Shaping a minibinder for the SPP1 head-tail adaptor

A tryptophan on a loop of the bacteriophage SPP1 head-tail adaptor is the landmark of this binding site, which runs past a nearby proline and onto a set of strands. The binder is a helical protein of 77 residues. Its structures are computed, and every verdict on binding is a forecast drawn from a modelled interface, not a measurement.

Target sequence: MAGCGFWREVFTVQTSTQTVDALGQADLSWLTVGTVRGMIKPTQREVVDDLGVSIRTDLDIETAWSPIINARSRLILDGTTYNVSSVVDPDSGRKKRLRVIATEVTQ

Starting binder: PSYYEVVSKLFEIVIDRGDKELLQQFAAAAQAAFELDDEEFREELEEALAEFEKTGDIKKAIEKLMKIIERYLAKNS

A model of the two together, with the target as the first chain:
Amino acid sequence: MAGCGFWREVFTVQTSTQTVDALGQADLSWLTVGTVRGMIKPTQREVVDDLGVSIRTDLDIETAWSPIINARSRLILDGTTYNVSSVVDPDSGRKKRLRVIATEVTQ
Amino acid sequence: PSYYEVVSKLFEIVIDRGDKELLQQFAAAAQAAFELDDEEFREELEEALAEFEKTGDIKKAIEKLMKIIERYLAKNS
Repeated sequence: MAGCGFWREVFTVQTSTQTVDALGQADLSWLTVGTVRGMIKPTQREVVDDLGVSIRTDLDIETAWSPIINARSRLILDGTTYNVSSVVDPDSGRKKRLRVIATEVTQ
Repeated sequence: PSYYEVVSKLFEIVIDRGDKELLQQFAAAAQAAFELDDEEFREELEEALAEFEKTGDIKKAIEKLMKIIERYLAKNS
């Protein structure tokens, strides 16, 4: 029963779709495809530009294993959006959990 | 290949089609099949991906995927 007591949050999972309108322009839209339980780990990584200015903070999110989370996903929790950059099964494909690296979207 | 890898690759194909209804149906079917530990659904997805990787025929892959999804949604309705 690994991680069940630590995954207190329920994330909405969205994925991007791209369509081309009548003018040939690409439209990006987000579609809700499900939910997943997880937690934001306390470890954060600051990403900086060439001048040393912080441009984003990458978050380590641990979730229950889910077939619907991938690198095109974003996660929503309490109105905050987390853009997924990578998804890895850290237990060698044993389907226990996923490690999700994401960036919080600020408006 | 793992079930996660299979689903992720097929998910990308569906996303690239831009068919929002199919995408939501696939996500729902994949989630439900995983929660039910449905081996038959998993095997059919693996076969669909293997066929796509062999032929590269996106249209056939989508048609096969739609049949698999429809069958499992009807079976579990």

Each round makes substitutions in the template, the best binder so far, and is judged against it.

Round 1 makes Tyr3Gln in helix 1 and Leu23Trp in helix 2, whose old side chains rest on target Trp65 and Thr15, respectively. The variant ranks lower and has no reliable placement on the target. Tryptophan may be too bulky here, though either substitution could be responsible.

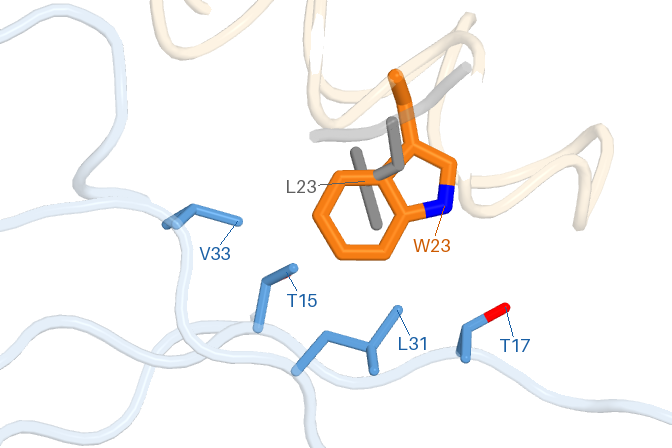
Leu23Trp is shown with the old side chain in gray, the new one in orange, and target Thr15, Thr17, Leu31 and Val33 in blue. Here and below, any dashes link polar atoms that lie close in one sampled model; some don't hold up in repeat predictions, and the text doesn't count them.

Round 2 revisits both positions with Tyr3His and Leu23Phe, adding Ile15Thr where isoleucine lies against target Arg72. Predicted affinity decreases. The binding geometry is uncertain, so the cause stays open.

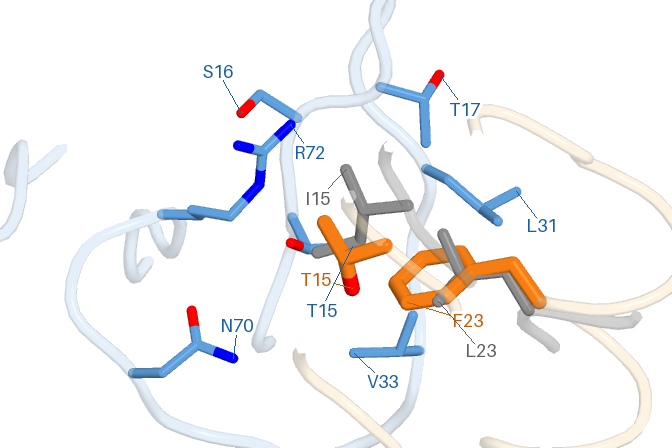
Leu23Phe and Ile15Thr appear with target Thr15, Leu31 and Arg72.

Round 3 combines Phe11Tyr, Ile15Tyr and Ala27Trp. Phe11 covers target Ile68 and Asn70, Ile15 meets target Arg72, and Ala27 faces target Val33. The set is predicted to destabilize the complex, and no clear pose emerges. All three side chains grow, which suggests crowding.

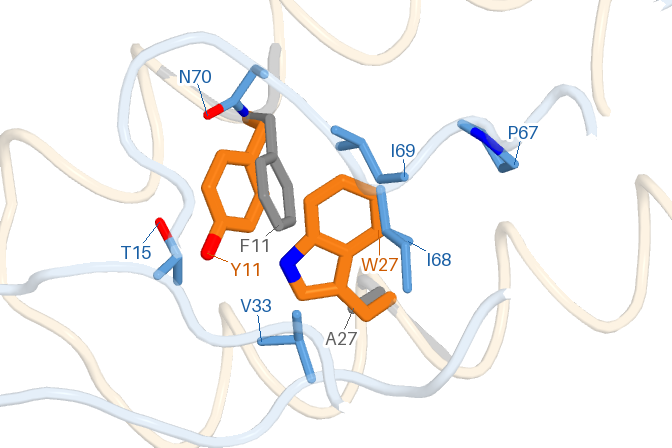
Phe11Tyr and Ala27Trp are overlaid on the template's pose near target Val33 and Ile68.

In round 4, Asp16Glu lengthens an acid that forms a salt bridge with target Arg72, while Arg42Tyr removes a helix 3 positive charge near target Lys95. The ranking is essentially unchanged, and the template stays. Neither new residue holds a lasting contact, so relief of repulsion may offset the lost bridge.

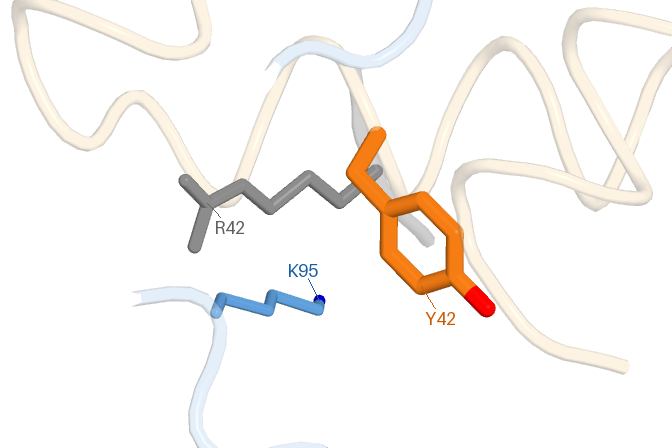
Arg42Tyr is drawn with target Lys95.

Round 5 tries Val7Ala, Ile15Leu and Phe34Tyr. Val7 touches target Pro67, Ile15 target Arg72, and Phe34 target Trp65 and Pro67. This design ranks lower, without a dependable pose. Thinner nonpolar cover over the proline is one possible cause.

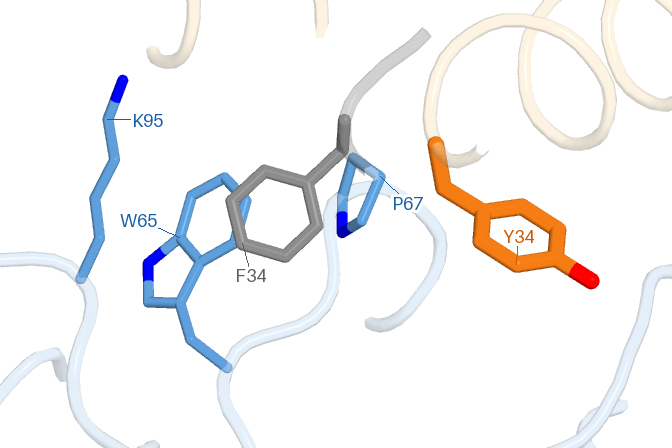
Phe34Tyr is overlaid on the template's pose beside target Trp65 and Pro67.

Round 6 pairs Phe11Asn, over target Ile68 and Asn70, with Lys20Ser, where lysine hydrogen-bonds to target Ser29 and leans on target Leu31. Predicted affinity falls, and the binder's position is unresolved. Both replacements are plausibly too short to reach the old partners.

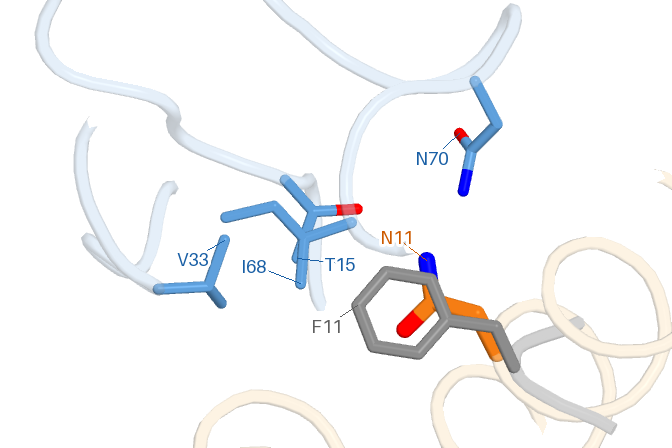
Phe11Asn appears with target Val33, Ile68 and Asn70.

Round 7 brings Val7Leu and Phe34Leu to the side chains on target Pro67 and Trp65, and Lys20Gln to the partner of target Ser29 and Leu31. The variant ranks far higher and becomes the template. Gln20 keeps the lysine's contacts and adds a hydrogen bond to target Thr17; an amide, able to donate and accept, suits these hydroxyls. Both leucines retain their predecessors' partners. Elsewhere, binder Tyr4, Ile15 and Leu23 gain contacts with target Lys95, Thr15 and Val33, respectively, while Tyr3 leaves target Trp65. The binder seems to settle differently, and no single substitution can claim the gain.

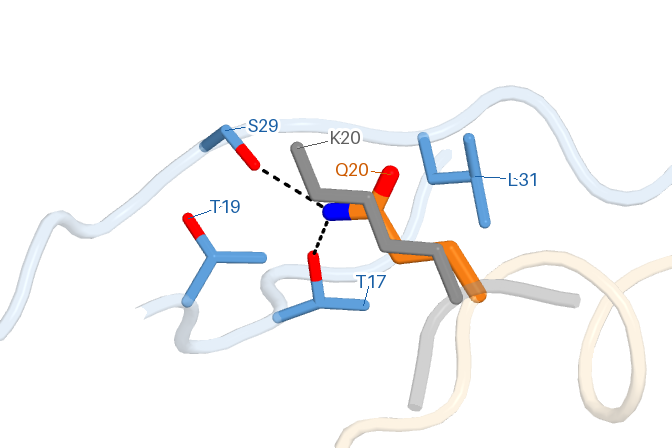
Lys20Gln is shown among target Thr17, Thr19, Ser29 and Leu31.

Round 8 makes Glu5Asp, where glutamate only grazes target Lys95, and Lys64Arg in helix 4, off the interface. Predicted affinity increases, and both are carried forward. Asp5 forms a salt bridge with target Lys95, while Arg64 stays out of contact. The shorter acid may position its charge better, although its effect is not isolated.

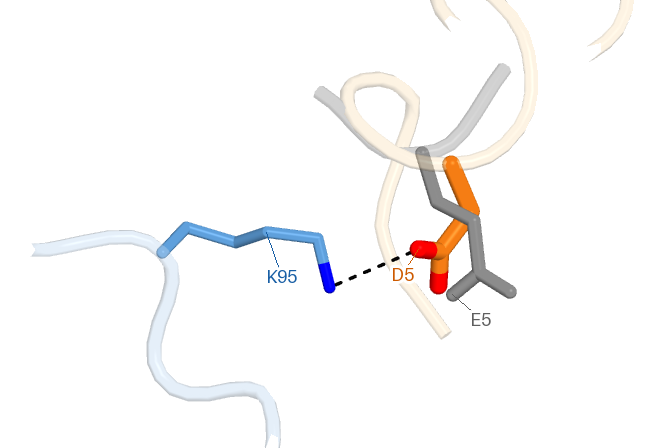
Glu5Asp is drawn beside target Lys95.

Round 9 couples Asp16Glu, at the bridge to target Arg72, with Leu23Asn, where leucine now sits on target Leu31 and Val33. The pair is predicted to destabilize the complex greatly, and no trustworthy pose remains. Since Asp16Glu belonged to a neutral pair earlier, suspicion falls on placing a polar amide against nonpolar side chains.

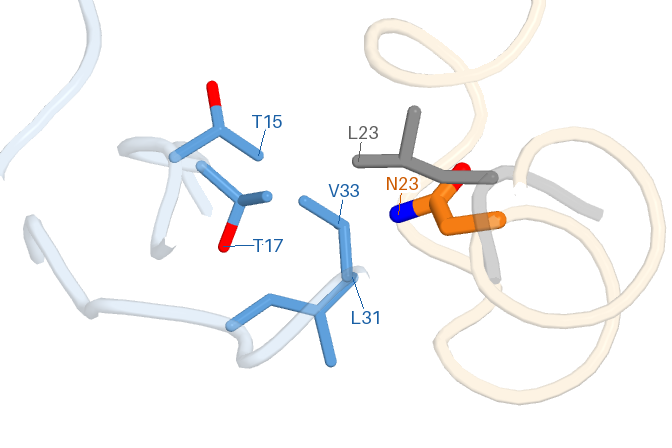
Leu23Asn appears with target Leu31 and Val33.

In round 10, Asp5Ser replaces the acid paired with target Lys95, and Leu34Val shortens the residue on target Trp65 and Pro67. The design ranks higher and takes over as template. Ser5 merely brushes the lysine, but Val34 keeps both partners and binder Ala30 regains a contact with target Pro67. A compact side chain may let helix 2 approach more closely, and the salt bridge appears dispensable here.

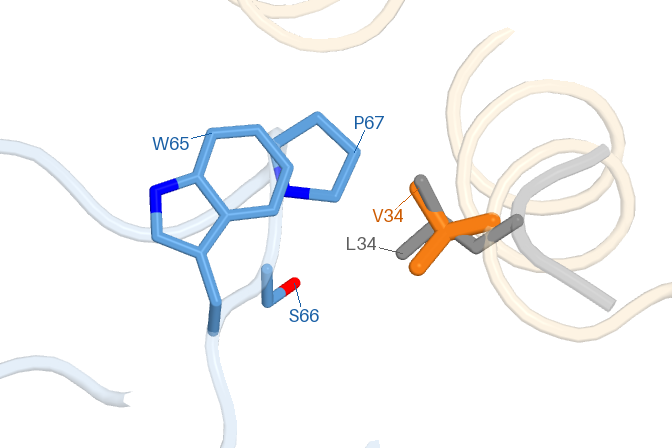
Leu34Val is shown against target Trp65, Ser66 and Pro67.

Round 11 applies Ser5Asp at the fringe of target Lys95 and Met66Ser in helix 4, where methionine has no stable target partner. Predicted affinity decreases sharply. The salt bridge returns, and binder Ser66 stays off the target, so the contacts do not explain the drop. Methionine may help hold the binder's own helices together.

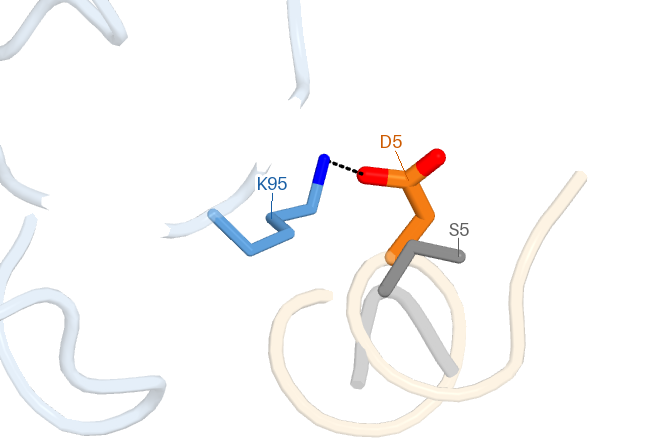
Ser5Asp is drawn with target Lys95.

Round 12 makes Glu35Ala in helix 2 and Tyr72Phe in helix 4, neither at a persistent contact. The result ranks lower. The new residues also stay clear, yet Leu7 loses target Pro67 as Ser5 gains a hydrogen bond to target Lys95, suggesting an indirect shift of helix 1.

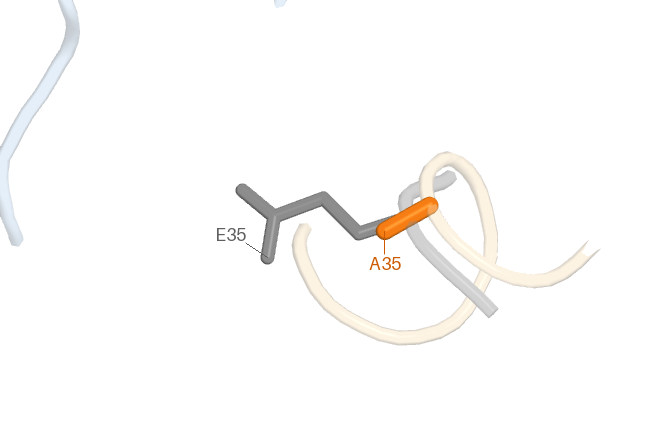
Glu35Ala is shown with no target residue near enough to draw.

Round 13 joins Tyr3Lys, at a position now out of contact, to Phe11Tyr, whose original ring lies on target Val33 and Ile68. A large decrease in predicted affinity follows. Lys3 finds no partner, and Tyr11 keeps only target Ile68. Leu7 also loses target Pro67, and Gln20 its bond to target Ser29. The added hydroxyl may fit poorly in this nonpolar patch.

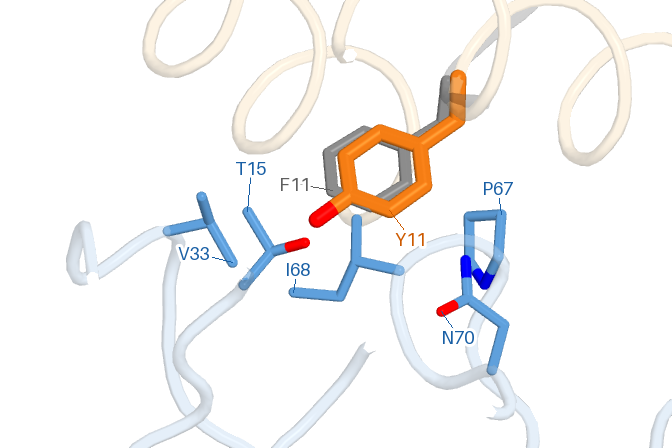
Phe11Tyr appears with target Val33, Pro67 and Ile68.

Round 14 repeats Phe11Tyr on that patch, with Gln25Arg and Asn76His at noncontacting positions. It ranks lower. Arg25 and His76 remain unengaged, and the same contacts disappear as in round 13. Matching losses with different companion substitutions make tyrosine the likely cause.

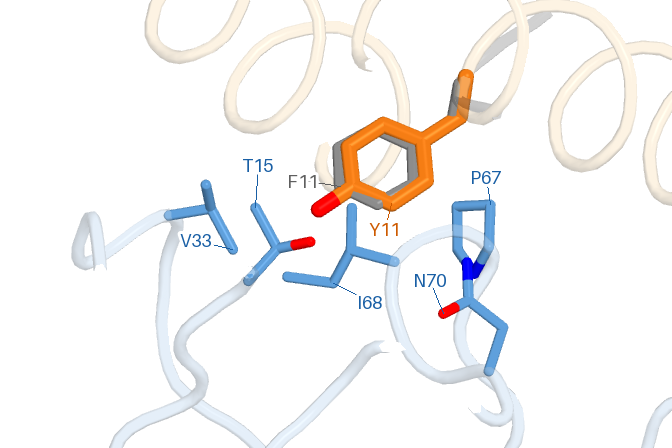
Phe11Tyr is drawn among target Thr15, Val33, Ile68 and Asn70.

Round 15 introduces Ser8Leu, Glu12Trp and Gly18Ser. Ser8 skims target Trp65 and Pro67, Glu12 rests on target Asn70, and the loop residue Gly18 just reaches target Gln18 and Thr19. The variant ranks far lower and cannot be placed with confidence. Added bulk on helix 1 could obstruct the fit, or the loop may need glycine's flexibility.

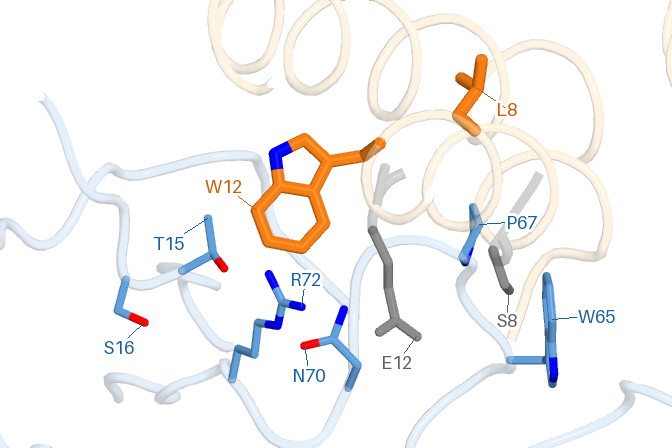
Glu12Trp and Ser8Leu are overlaid on the template's pose near target Trp65, Pro67 and Asn70.

Round 16 tests Gln31Asn alongside Ala50Glu, which is off the interface in helix 3. Binder Gln31 hydrogen-bonds to the target's Ser66 and Thr35 backbone and touches its Ile68. The pair is predicted to destabilize the complex. Asn31 loses just the backbone bond, probably because it is one carbon shorter, though the noncontacting Glu50 could also matter.

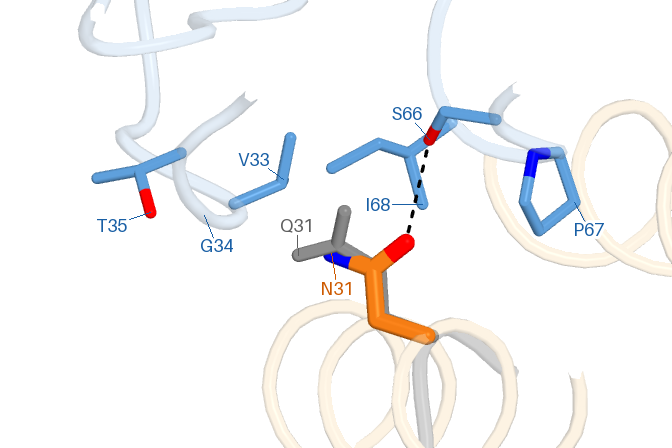
Gln31Asn is shown with target Thr35, Ser66 and Ile68.

Round 17 makes Tyr4Arg, where tyrosine lies against target Trp65 and Lys95, and Leu23Gln, over target Leu31 and Val33. Predicted affinity drops steeply. Arg4 keeps both partners and bonds to the lysine's backbone. Gln23 gives up target Val33 and hydrogen-bonds to target Thr17, which Gln20 now only touches. The new bonds apparently cannot repay the lost contacts, and arginine beside lysine may add repulsion.

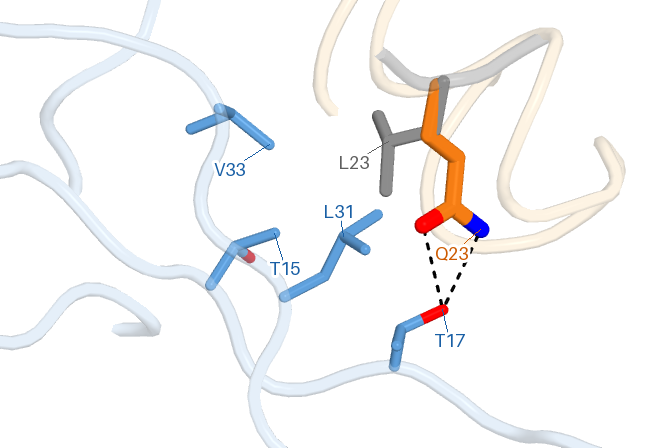
Leu23Gln appears with target Thr17, Leu31 and Val33.

In round 18, Phe11Leu and Leu23Arg alter the residues that together cover target Leu31, Val33 and Ile68. The design ranks much lower, with no settled pose. Burying a charge while shrinking the neighbouring side chain is probably costly.

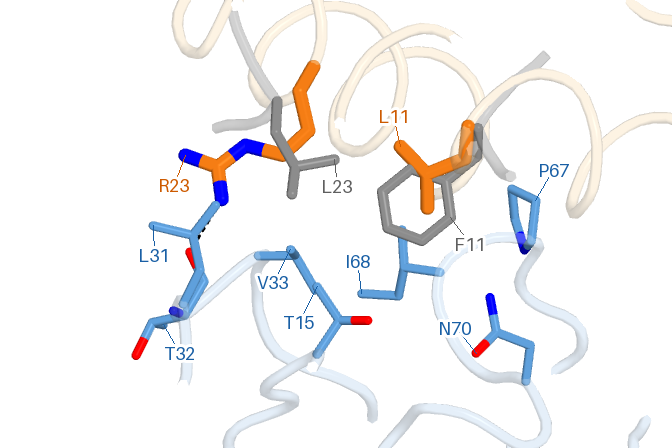
Phe11Leu and Leu23Arg are drawn with target Leu31, Val33 and Ile68.

Round 19 combines Phe11Leu, Glu12Tyr and Gln20Val. Phe11 contacts target Val33 and Ile68, Glu12 target Asn70, and Gln20 target Thr17, Thr19, Ser29 and Leu31. Together the substitutions are predicted to destabilize the complex severely. Tyr12 adds a contact with target Arg72, but Leu11 retains only target Ile68 and Val20 only target Leu31. Valine's side chain cannot hydrogen-bond, which likely compounds the loss of the ring.

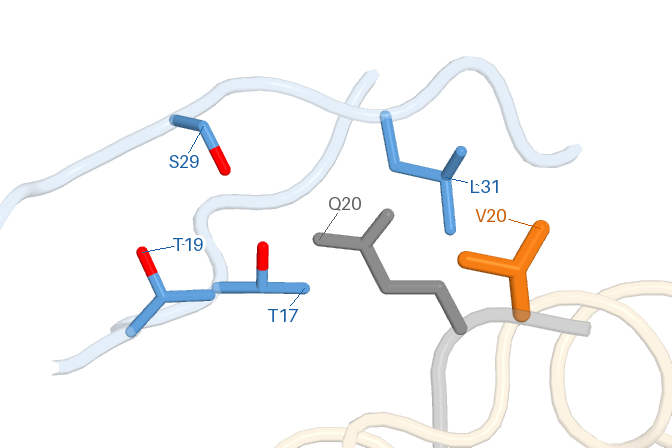
Gln20Val is shown with target Thr17, Thr19, Ser29 and Leu31.

The best design overall comes from round 10 and ranks far higher than the start, with a confidently modelled interface. It carries Glu5Ser, Val7Leu, Lys20Gln, Phe34Val and Lys64Arg.

Final binder: PSYYSVLSKLFEIVIDRGDQELLQQFAAAAQAAVELDDEEFREELEEALAEFEKTGDIKKAIERLMKIIERYLAKNS

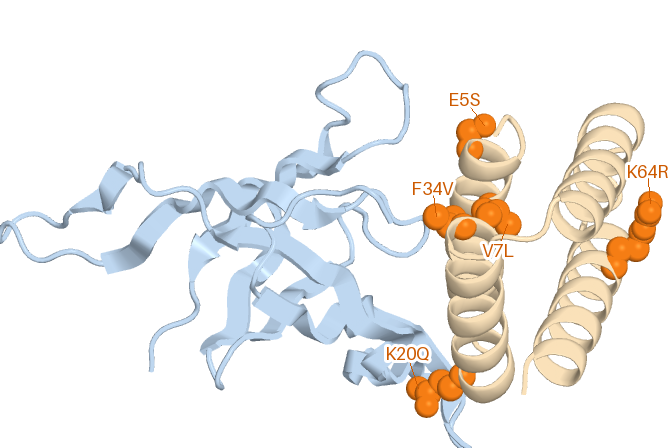
The final complex shows the target in pale blue and the binder in pale orange, with side chains that differ from the start as orange spheres.

The predictions favor a closely fitted nonpolar centre, with binder Phe11, Leu23 and a small Ala27 covering target Leu31, Val33 and Ile68. Around target Trp65 and Pro67, they favor Tyr4 and the aliphatic Leu7, Ala30 and Val34. Polar residues of suitable reach complete the interface: Gln20 for target Thr17 and Ser29, Gln24 for the target's Thr32 backbone, Gln31 for its Thr35 backbone and Ser66, and Asp16, beside Ile15, for its Arg72.

Because the substitutions come in groups, these preferences are inferences. On the binder, the predictions argue against polar, charged or aromatic residues at position 23, tyrosine or smaller residues at 11, shorter side chains at 20 and 31, and added bulk at 8, 12 and 27. A salt bridge to target Lys95 looks optional, whereas binder Met66 seems worth keeping even though it lies outside the interface.